# A nanobody against a DUF4160 protein

The starting design was a 126-residue nanobody bound, in a model, to a DUF4160 domain-containing protein from Pseudomonadota. All structures and effects described here were computed, and none was tested experimentally.

Target: MVTTARFDDVRVVIYSNDHRPCHVHVMNWEHEAVFHLRCPEGPPQLRINYGFTYRRLKLLCALLTEDLAYQCQQWKEIHGDFD

Starting nanobody: QVQLQESGGGLVQAGGSLRLSCAASGGTSSIFAMAWFRQAPGKAREFAAGIKWSGGKTDYEDSVKGRFTISRDNAKNTMYLQMNSLKPEDTAVYYCAARDRLNFGGGWSPEDFDYWGKGTQVTVSS

Residues are numbered sequentially along each chain, without an antibody numbering scheme. The nanobody covered a target strand (T4 to F7) and an adjacent helical surface (L59 to Y70). From CDR1, F32 lay against target D67. In CDR2, K52 and K57 formed salt bridges with target E66, while S54 touched D67 and hydrogen-bonded to the backbone of A69 and Y70. In CDR3, R101 paired with target D67, L102 rested on target R6, and F104 bridged the strand and helix. Both R101 and F104 made backbone hydrogen bonds with R6.

All mutations were in the nanobody. Each mutant was built on and compared with the template, meaning the best design up to that point.

## CDR2, CDR3 and the acidic helix

Incorporating K52R, F104L and G106M was predicted to boost affinity. R52 kept the salt bridge to target E66 and added packing against it. L104 gave up the phenylalanine's contact with target D67 but retained A5, R6, F7, L63 and the backbone bond. Whereas G106 had only grazed target L63, methionine lay across A62, L63 and E66. Nanobody F32 also gained contact with E66, while K57 stopped packing on it. Covering more of the helix plausibly helped, although the three mutations could not be credited separately. This mutant became the template.

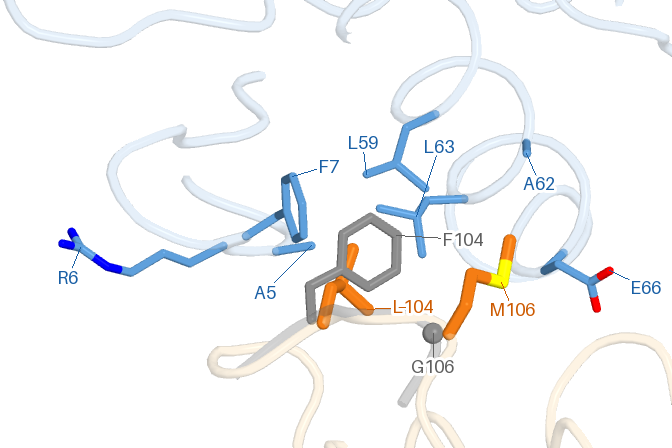
F104L and G106M near target A5, R6, F7, L63 and E66, with old side chains gray, new ones orange and target residues blue. Dashes in these pictures mark polar contacts in a single prediction; the discussion ignores those that don't recur across predictions.

For R52G with R101G, the computed verdict was severely detrimental. No reliable bound arrangement emerged. In the template, R52 had paired with target E66, and R101 had paired with D67 while lying against A5 and Y70. Two glycines removed both positive charges and the side-chain packing, and probably loosened the loops as well.

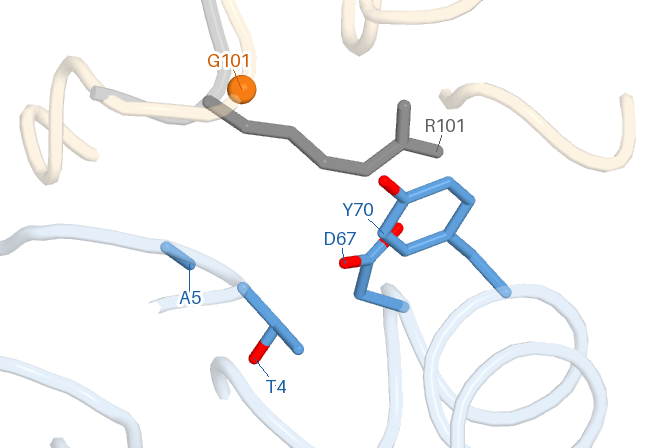
R101G beside target T4, A5, D67 and Y70.

The R52H and R101Q mutant, set against the template, was a far weaker predicted binder. It too lacked a dependable pose. Histidine and glutamine can donate hydrogen bonds, but they are shorter than arginine and mostly or wholly uncharged. Polarity alone thus seemed a poor substitute for the arginine pair facing target E66 and D67, though either mutation could have caused most of the loss.

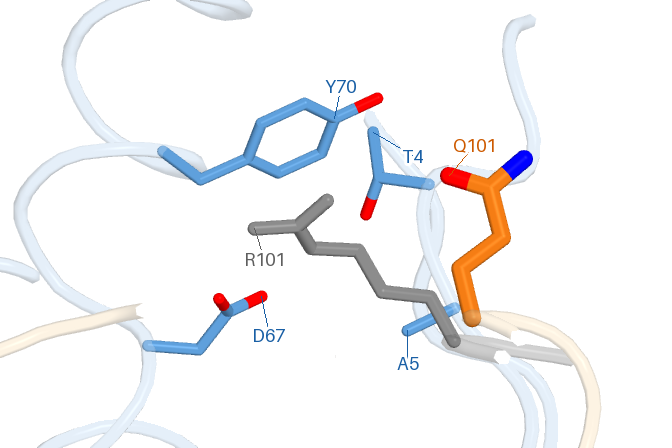
R101Q with target T4, A5, D67 and Y70.

## CDR3 between strand and helix

The nanobody bearing L104T greatly underperformed the template in the model. Its position on the target became uncertain. L104 had sat among target A5, R6, F7 and L63, a largely nonpolar patch that phenylalanine had also occupied. Threonine is shorter and carries a hydroxyl, so it probably left the patch underfilled and put a polar group in greasy surroundings.

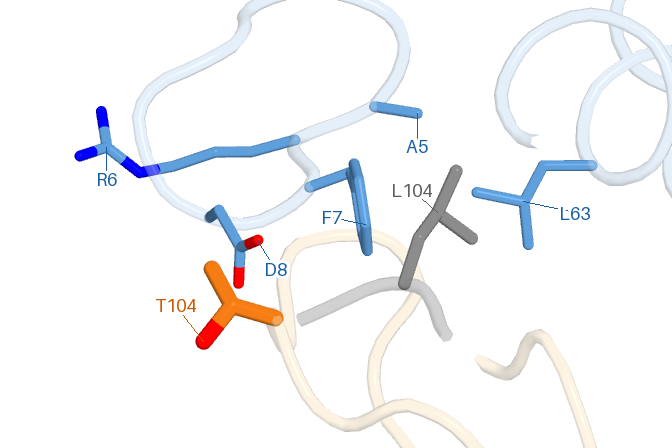
L104T among target A5, R6, F7, D8 and L63.

Introducing R52K, M106G and G107T was expected to reduce affinity sharply. The complex could not be modelled with confidence. The first two mutations restored starting residues, giving up the arginine's packing on target E66 and the methionine's cover of A62, L63 and E66. G107 had no consistent target contact, but a branched threonine there might have strained the loop. These effects could not be separated.

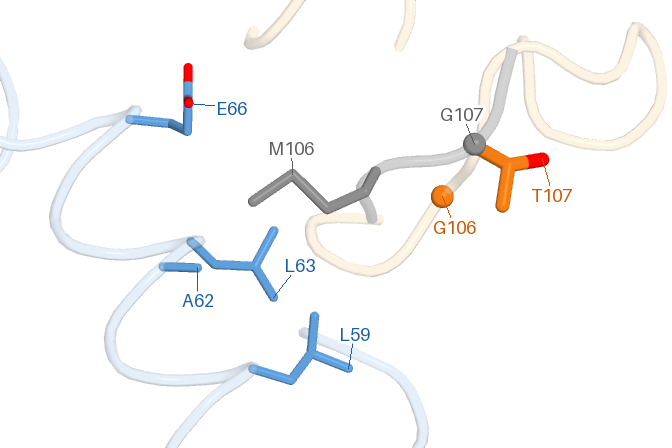
M106G and G107T near target L59, A62, L63 and E66.

On L102I, the model's verdict was detrimental. Leucine had rested against target R6, whereas isoleucine scarcely reached it. The two have the same size and similar hydrophobicity, so shape was the likely cause: isoleucine branches next to the backbone and puts less bulk farther out.

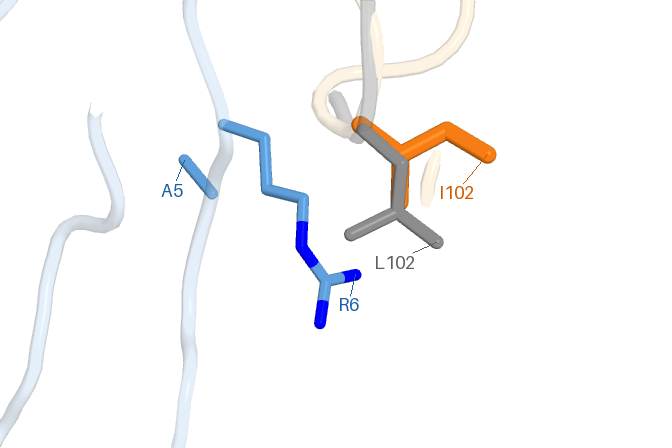
L102I next to target A5 and R6.

With F32Y and G105A, the nanobody was predicted to be a much weaker binder than the template. No trustworthy pose was found. F32 in CDR1 had lain against target E66 and D67, and G105 in CDR3 had lightly brushed F7 and L63. The mutations added just a hydroxyl and a methyl group, suggesting that one site had little spare room or that the loop needed glycine's flexibility.

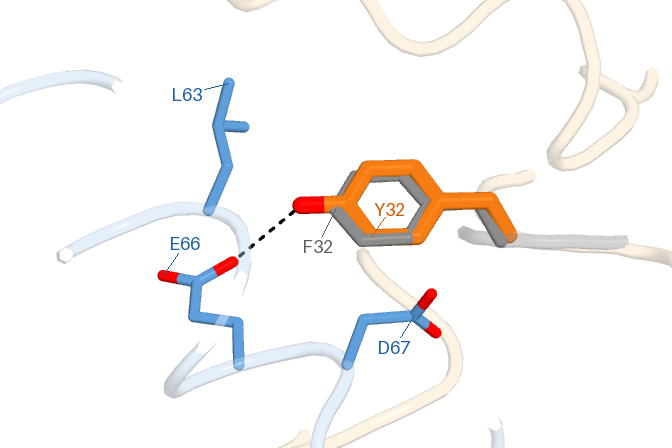
F32Y beside target L63, E66 and D67.

## The loops around target E66

The mutant carrying S54R and N103D fell far below the template in predicted binding. It had no settled placement. The small S54 had fitted against target D67 and hydrogen-bonded to the backbone of Y70, a close approach that arginine probably could not copy. N103 had made only slight contact with target R6. Although both new charges had opposite charges nearby, that apparent match was not enough.

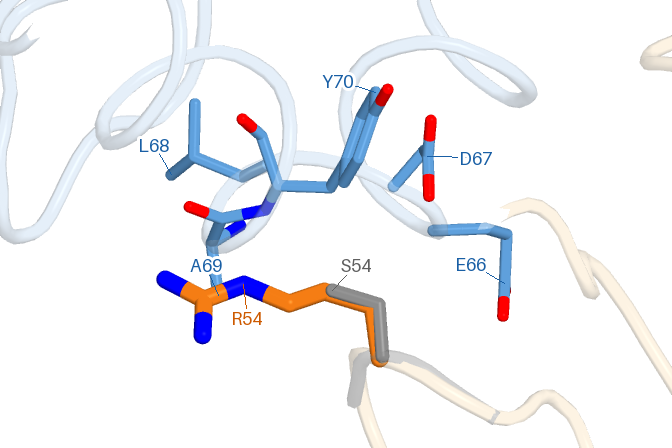
S54R with target E66, D67, L68, A69 and Y70.

Incorporating K57N raised the predicted affinity. The lysine's salt bridge to target E66 gave way to a hydrogen bond from asparagine. Since nanobody R52 already paired with E66, a second positive charge may have added little, while a short neutral side chain could bind with less loss of freedom. K57N was carried into the template.

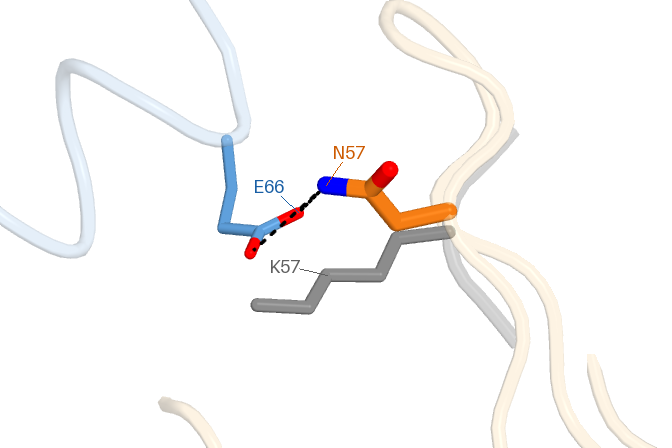
K57N beside target E66.

L104T was then evaluated on this template, and the computed verdict was strongly detrimental. As before, no convincing pose replaced the one in which leucine contacted target A5, R6, F7 and L63. The improvement in CDR2 evidently could not offset a small polar residue at this spot.

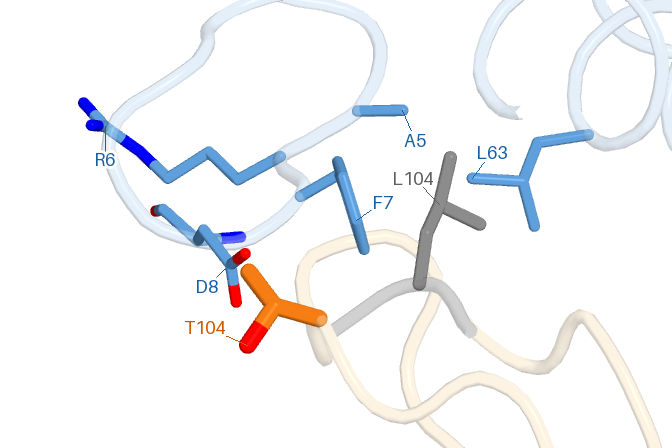
L104T against target A5, R6, F7, D8 and L63.

Set against the template, the F32Y, R52H and N103Q mutant was a far weaker binder in the model. Y32 kept target E66 and D67 but lost the contact with L63 that F32 made in this template. H52 still touched E66, without the arginine's salt bridge. Q103, like asparagine, only skimmed target R6. The lost packing and lost charge pair were both plausible causes.

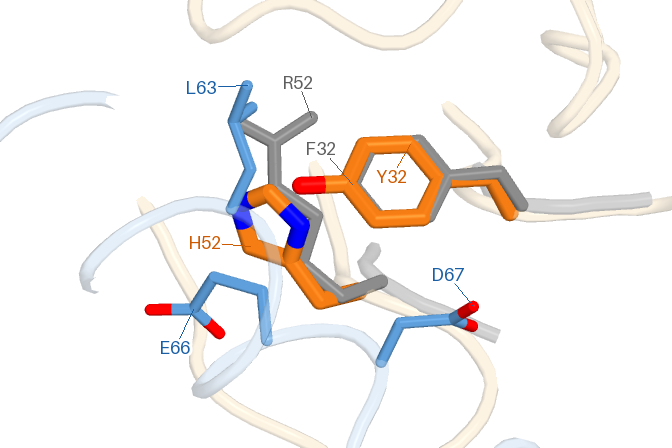
F32Y and R52H near target L63, E66 and D67.

The nanobody bearing G55Q and G107S was predicted to outperform the template. G55 had hardly touched target E66, whereas glutamine packed against E66 and L68 and hydrogen-bonded to the backbone of A69. Position 107 made no consistent target contact as either residue. The new contacts made Q55 the likelier contributor, but an effect of serine on the CDR3 loop was not excluded. Both mutations entered the template.

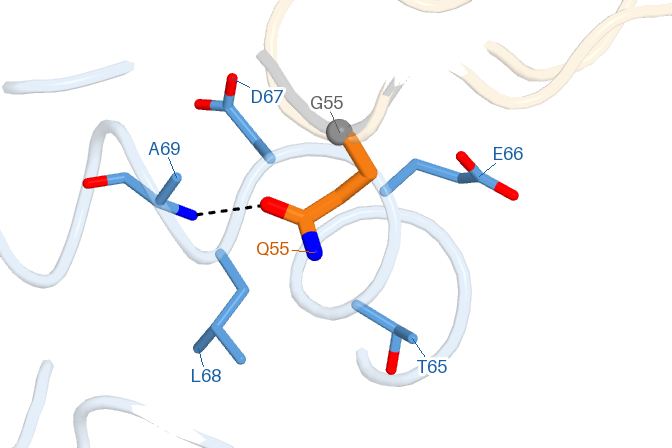
G55Q with target T65, E66, D67, L68 and A69.

## Along the target strand

Incorporating L102Y left the predicted affinity essentially unchanged. Leucine had contacted target A5 and R6 in this template. Tyrosine kept both, extended to T3 and T4, and hydrogen-bonded to the T3 backbone, while nanobody R101 lost its contact with A5. That loss, or the cost of removing water from the new polar groups, may have cancelled the gain. The template kept leucine.

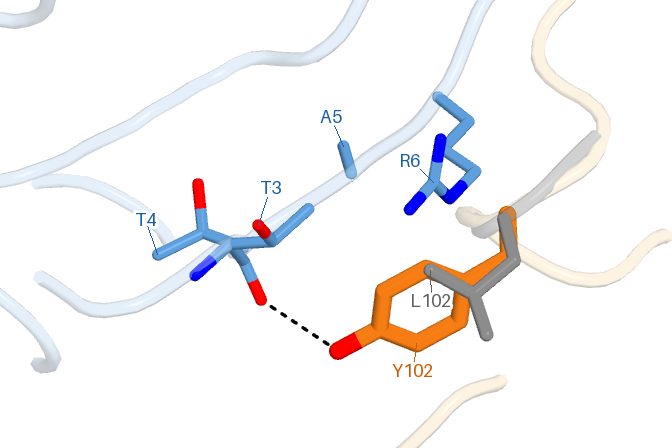
L102Y along target T3, T4, A5 and R6.

For R101Y with N103S, the predicted verdict was heavily detrimental. The model gave no credible pose. R101 had combined packing on target A5 and Y70, a backbone bond to R6 and a salt bridge to D67. Tyrosine offered bulk but no positive charge. Because N103 had only grazed target R6, the arginine was the likelier source of the loss, although it was never mutated alone.

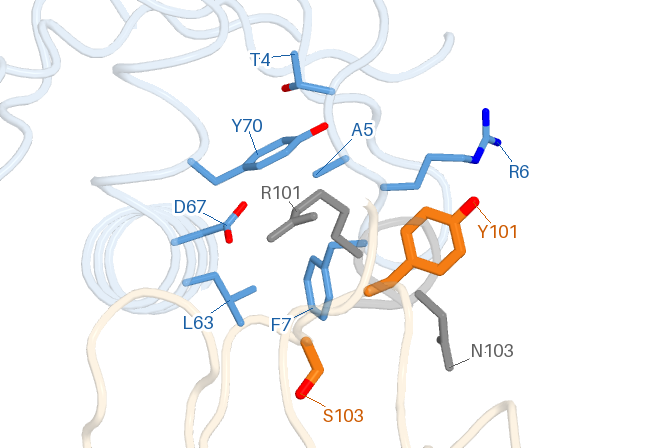
R101Y and N103S near target A5, R6, F7, D67 and Y70.

## Across the helical face

The S29I and Q55H mutant was predicted to bind far more weakly than the template. In CDR1, I29 packed on target Y70, which serine had barely reached. H55 still touched target E66, but it lost L68 and hydrogen-bonded to the backbone of T65 instead of A69. Three other nanobody contacts disappeared: F32 with L63, N57's packing on E66, and S54's bond to Y70. R52 regained a salt bridge to E66 that this template lacked. The pattern suggested that the loops had shifted into a poorer overall fit.

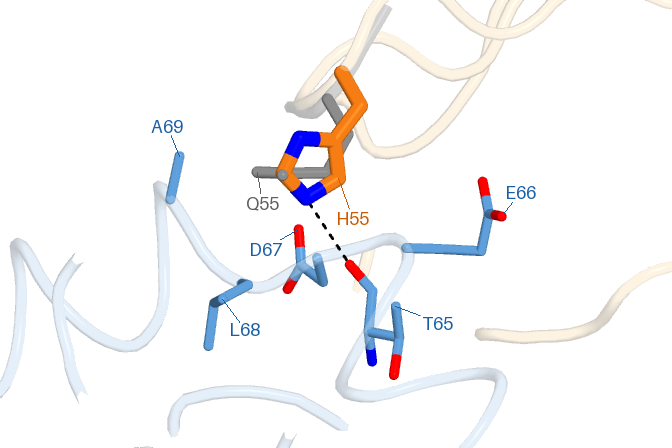
Q55H beside target T65, E66, D67, L68 and A69.

The nanobody bearing Q55G and M106I badly underperformed the template in the prediction. Glycine gave up target L68 and the bond to A69. I106 kept target L63 but exchanged E66 for L59. Nanobody F32 again lost L63, and N57 its packing on E66. An R52 salt bridge to E66 and added R101 packing on D67 did not compensate. Losing the reach of glutamine, methionine or both was the probable cause.

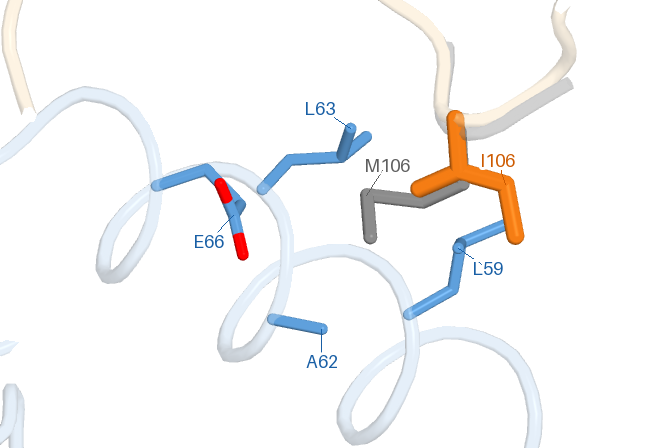
M106I near target L59, A62, L63 and E66.

Introducing Q55K and L104I was expected to cut affinity severely. Despite the acidic surface, K55 only brushed target T65 and E66 and replaced none of the glutamine's contacts. I104 kept target A5, F7, L63 and the backbone bond to R6, but no longer packed on R6. Nanobody N103 gained a backbone bond to R6, while F32, N57 and L102 lost packing on L63, E66 and A5, respectively. Either mutation could have disturbed the fit.

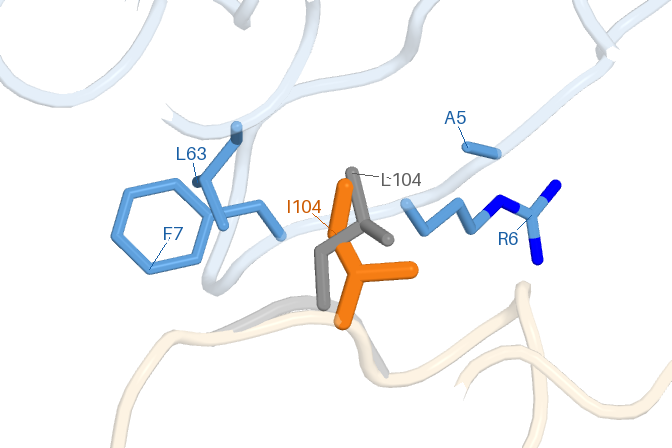
L104I among target A5, R6, F7 and L63.

The computed verdict on Q55L with G105Y was highly detrimental. No pose could be assigned reliably. Leucine's side chain could not reproduce the glutamine's hydrogen bond to target A69, and tyrosine put a large ring where G105 had just grazed target L63. The missing bond, crowding in CDR3 or both may have been responsible.

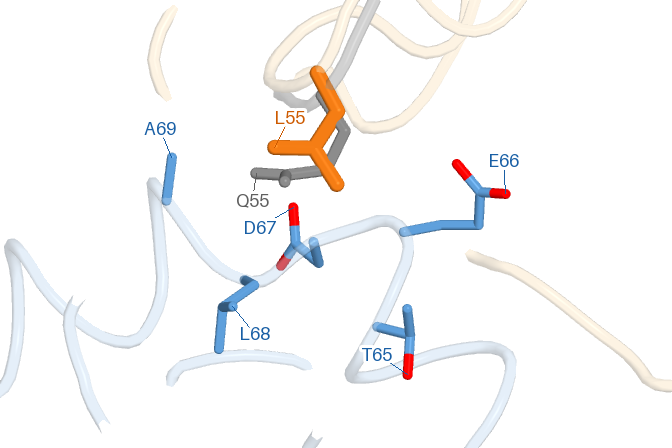
Q55L with target T65, E66, D67, L68 and A69.

The F32Y mutant, set against the template, was a much weaker predicted binder. Tyrosine kept target E66 and D67 but lost L63, and nanobody R101 gained packing on D67. Here the added hydroxyl alone was enough for a large loss, perhaps because it displaced the ring from L63 or was poorly satisfied beside it. This mutation could therefore also have contributed to both earlier results that included it.

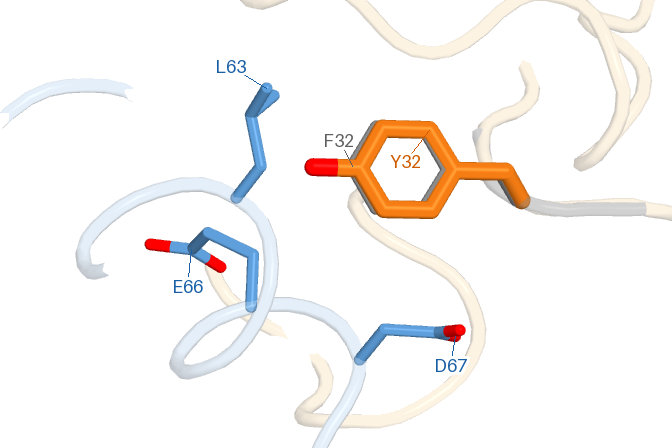
F32Y against target L63, E66 and D67.

## What the target wants

The best design carried K52R, G55Q, K57N, F104L, G106M and G107S. Its interface was modelled with confidence, and it was predicted to bind far better than the starting nanobody.

Final nanobody: QVQLQESGGGLVQAGGSLRLSCAASGGTSSIFAMAWFRQAPGKAREFAAGIRWSQGNTDYEDSVKGRFTISRDNAKNTMYLQMNSLKPEDTAVYYCAARDRLNLGMSWSPEDFDYWGKGTQVTVSS

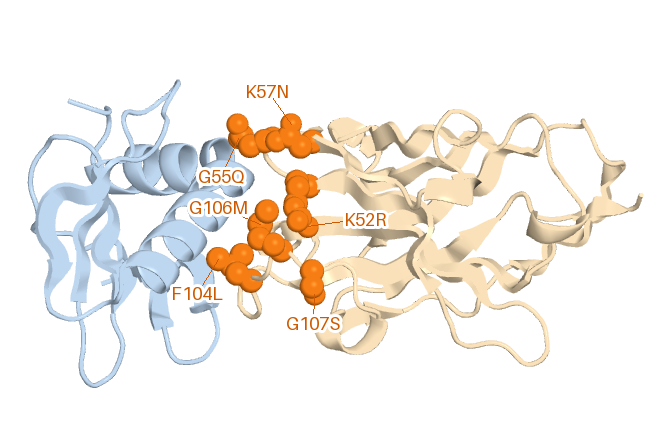
The final complex, with the target pale blue, the nanobody pale orange and the side chains that differ from the start as orange spheres.

The predictions favored nonpolar cover for target L63, supplied by nanobody F32, L104 and M106. Single mutations argued most clearly against tyrosine at 32 and threonine at 104. Along the target strand, they favored leucine or tyrosine over isoleucine at 102, and the leading designs all kept the backbone bonds from positions 101 and 104 to target R6.

At the acidic helix, the models favored R101 paired with target D67, R52 lying against E66, and neutral N57 hydrogen-bonded to E66. A small S54 and a long, polar Q55 reached the target backbone at A69 and Y70. The preferences at nanobody positions 52, 54, 55, 101 and 106, and for glycine at 105, were less certain because they came from combined mutations. Overall, the predictions argued against removing the arginines, enlarging positions 54 or 105, and assuming that an extra charge or contact would improve the fit.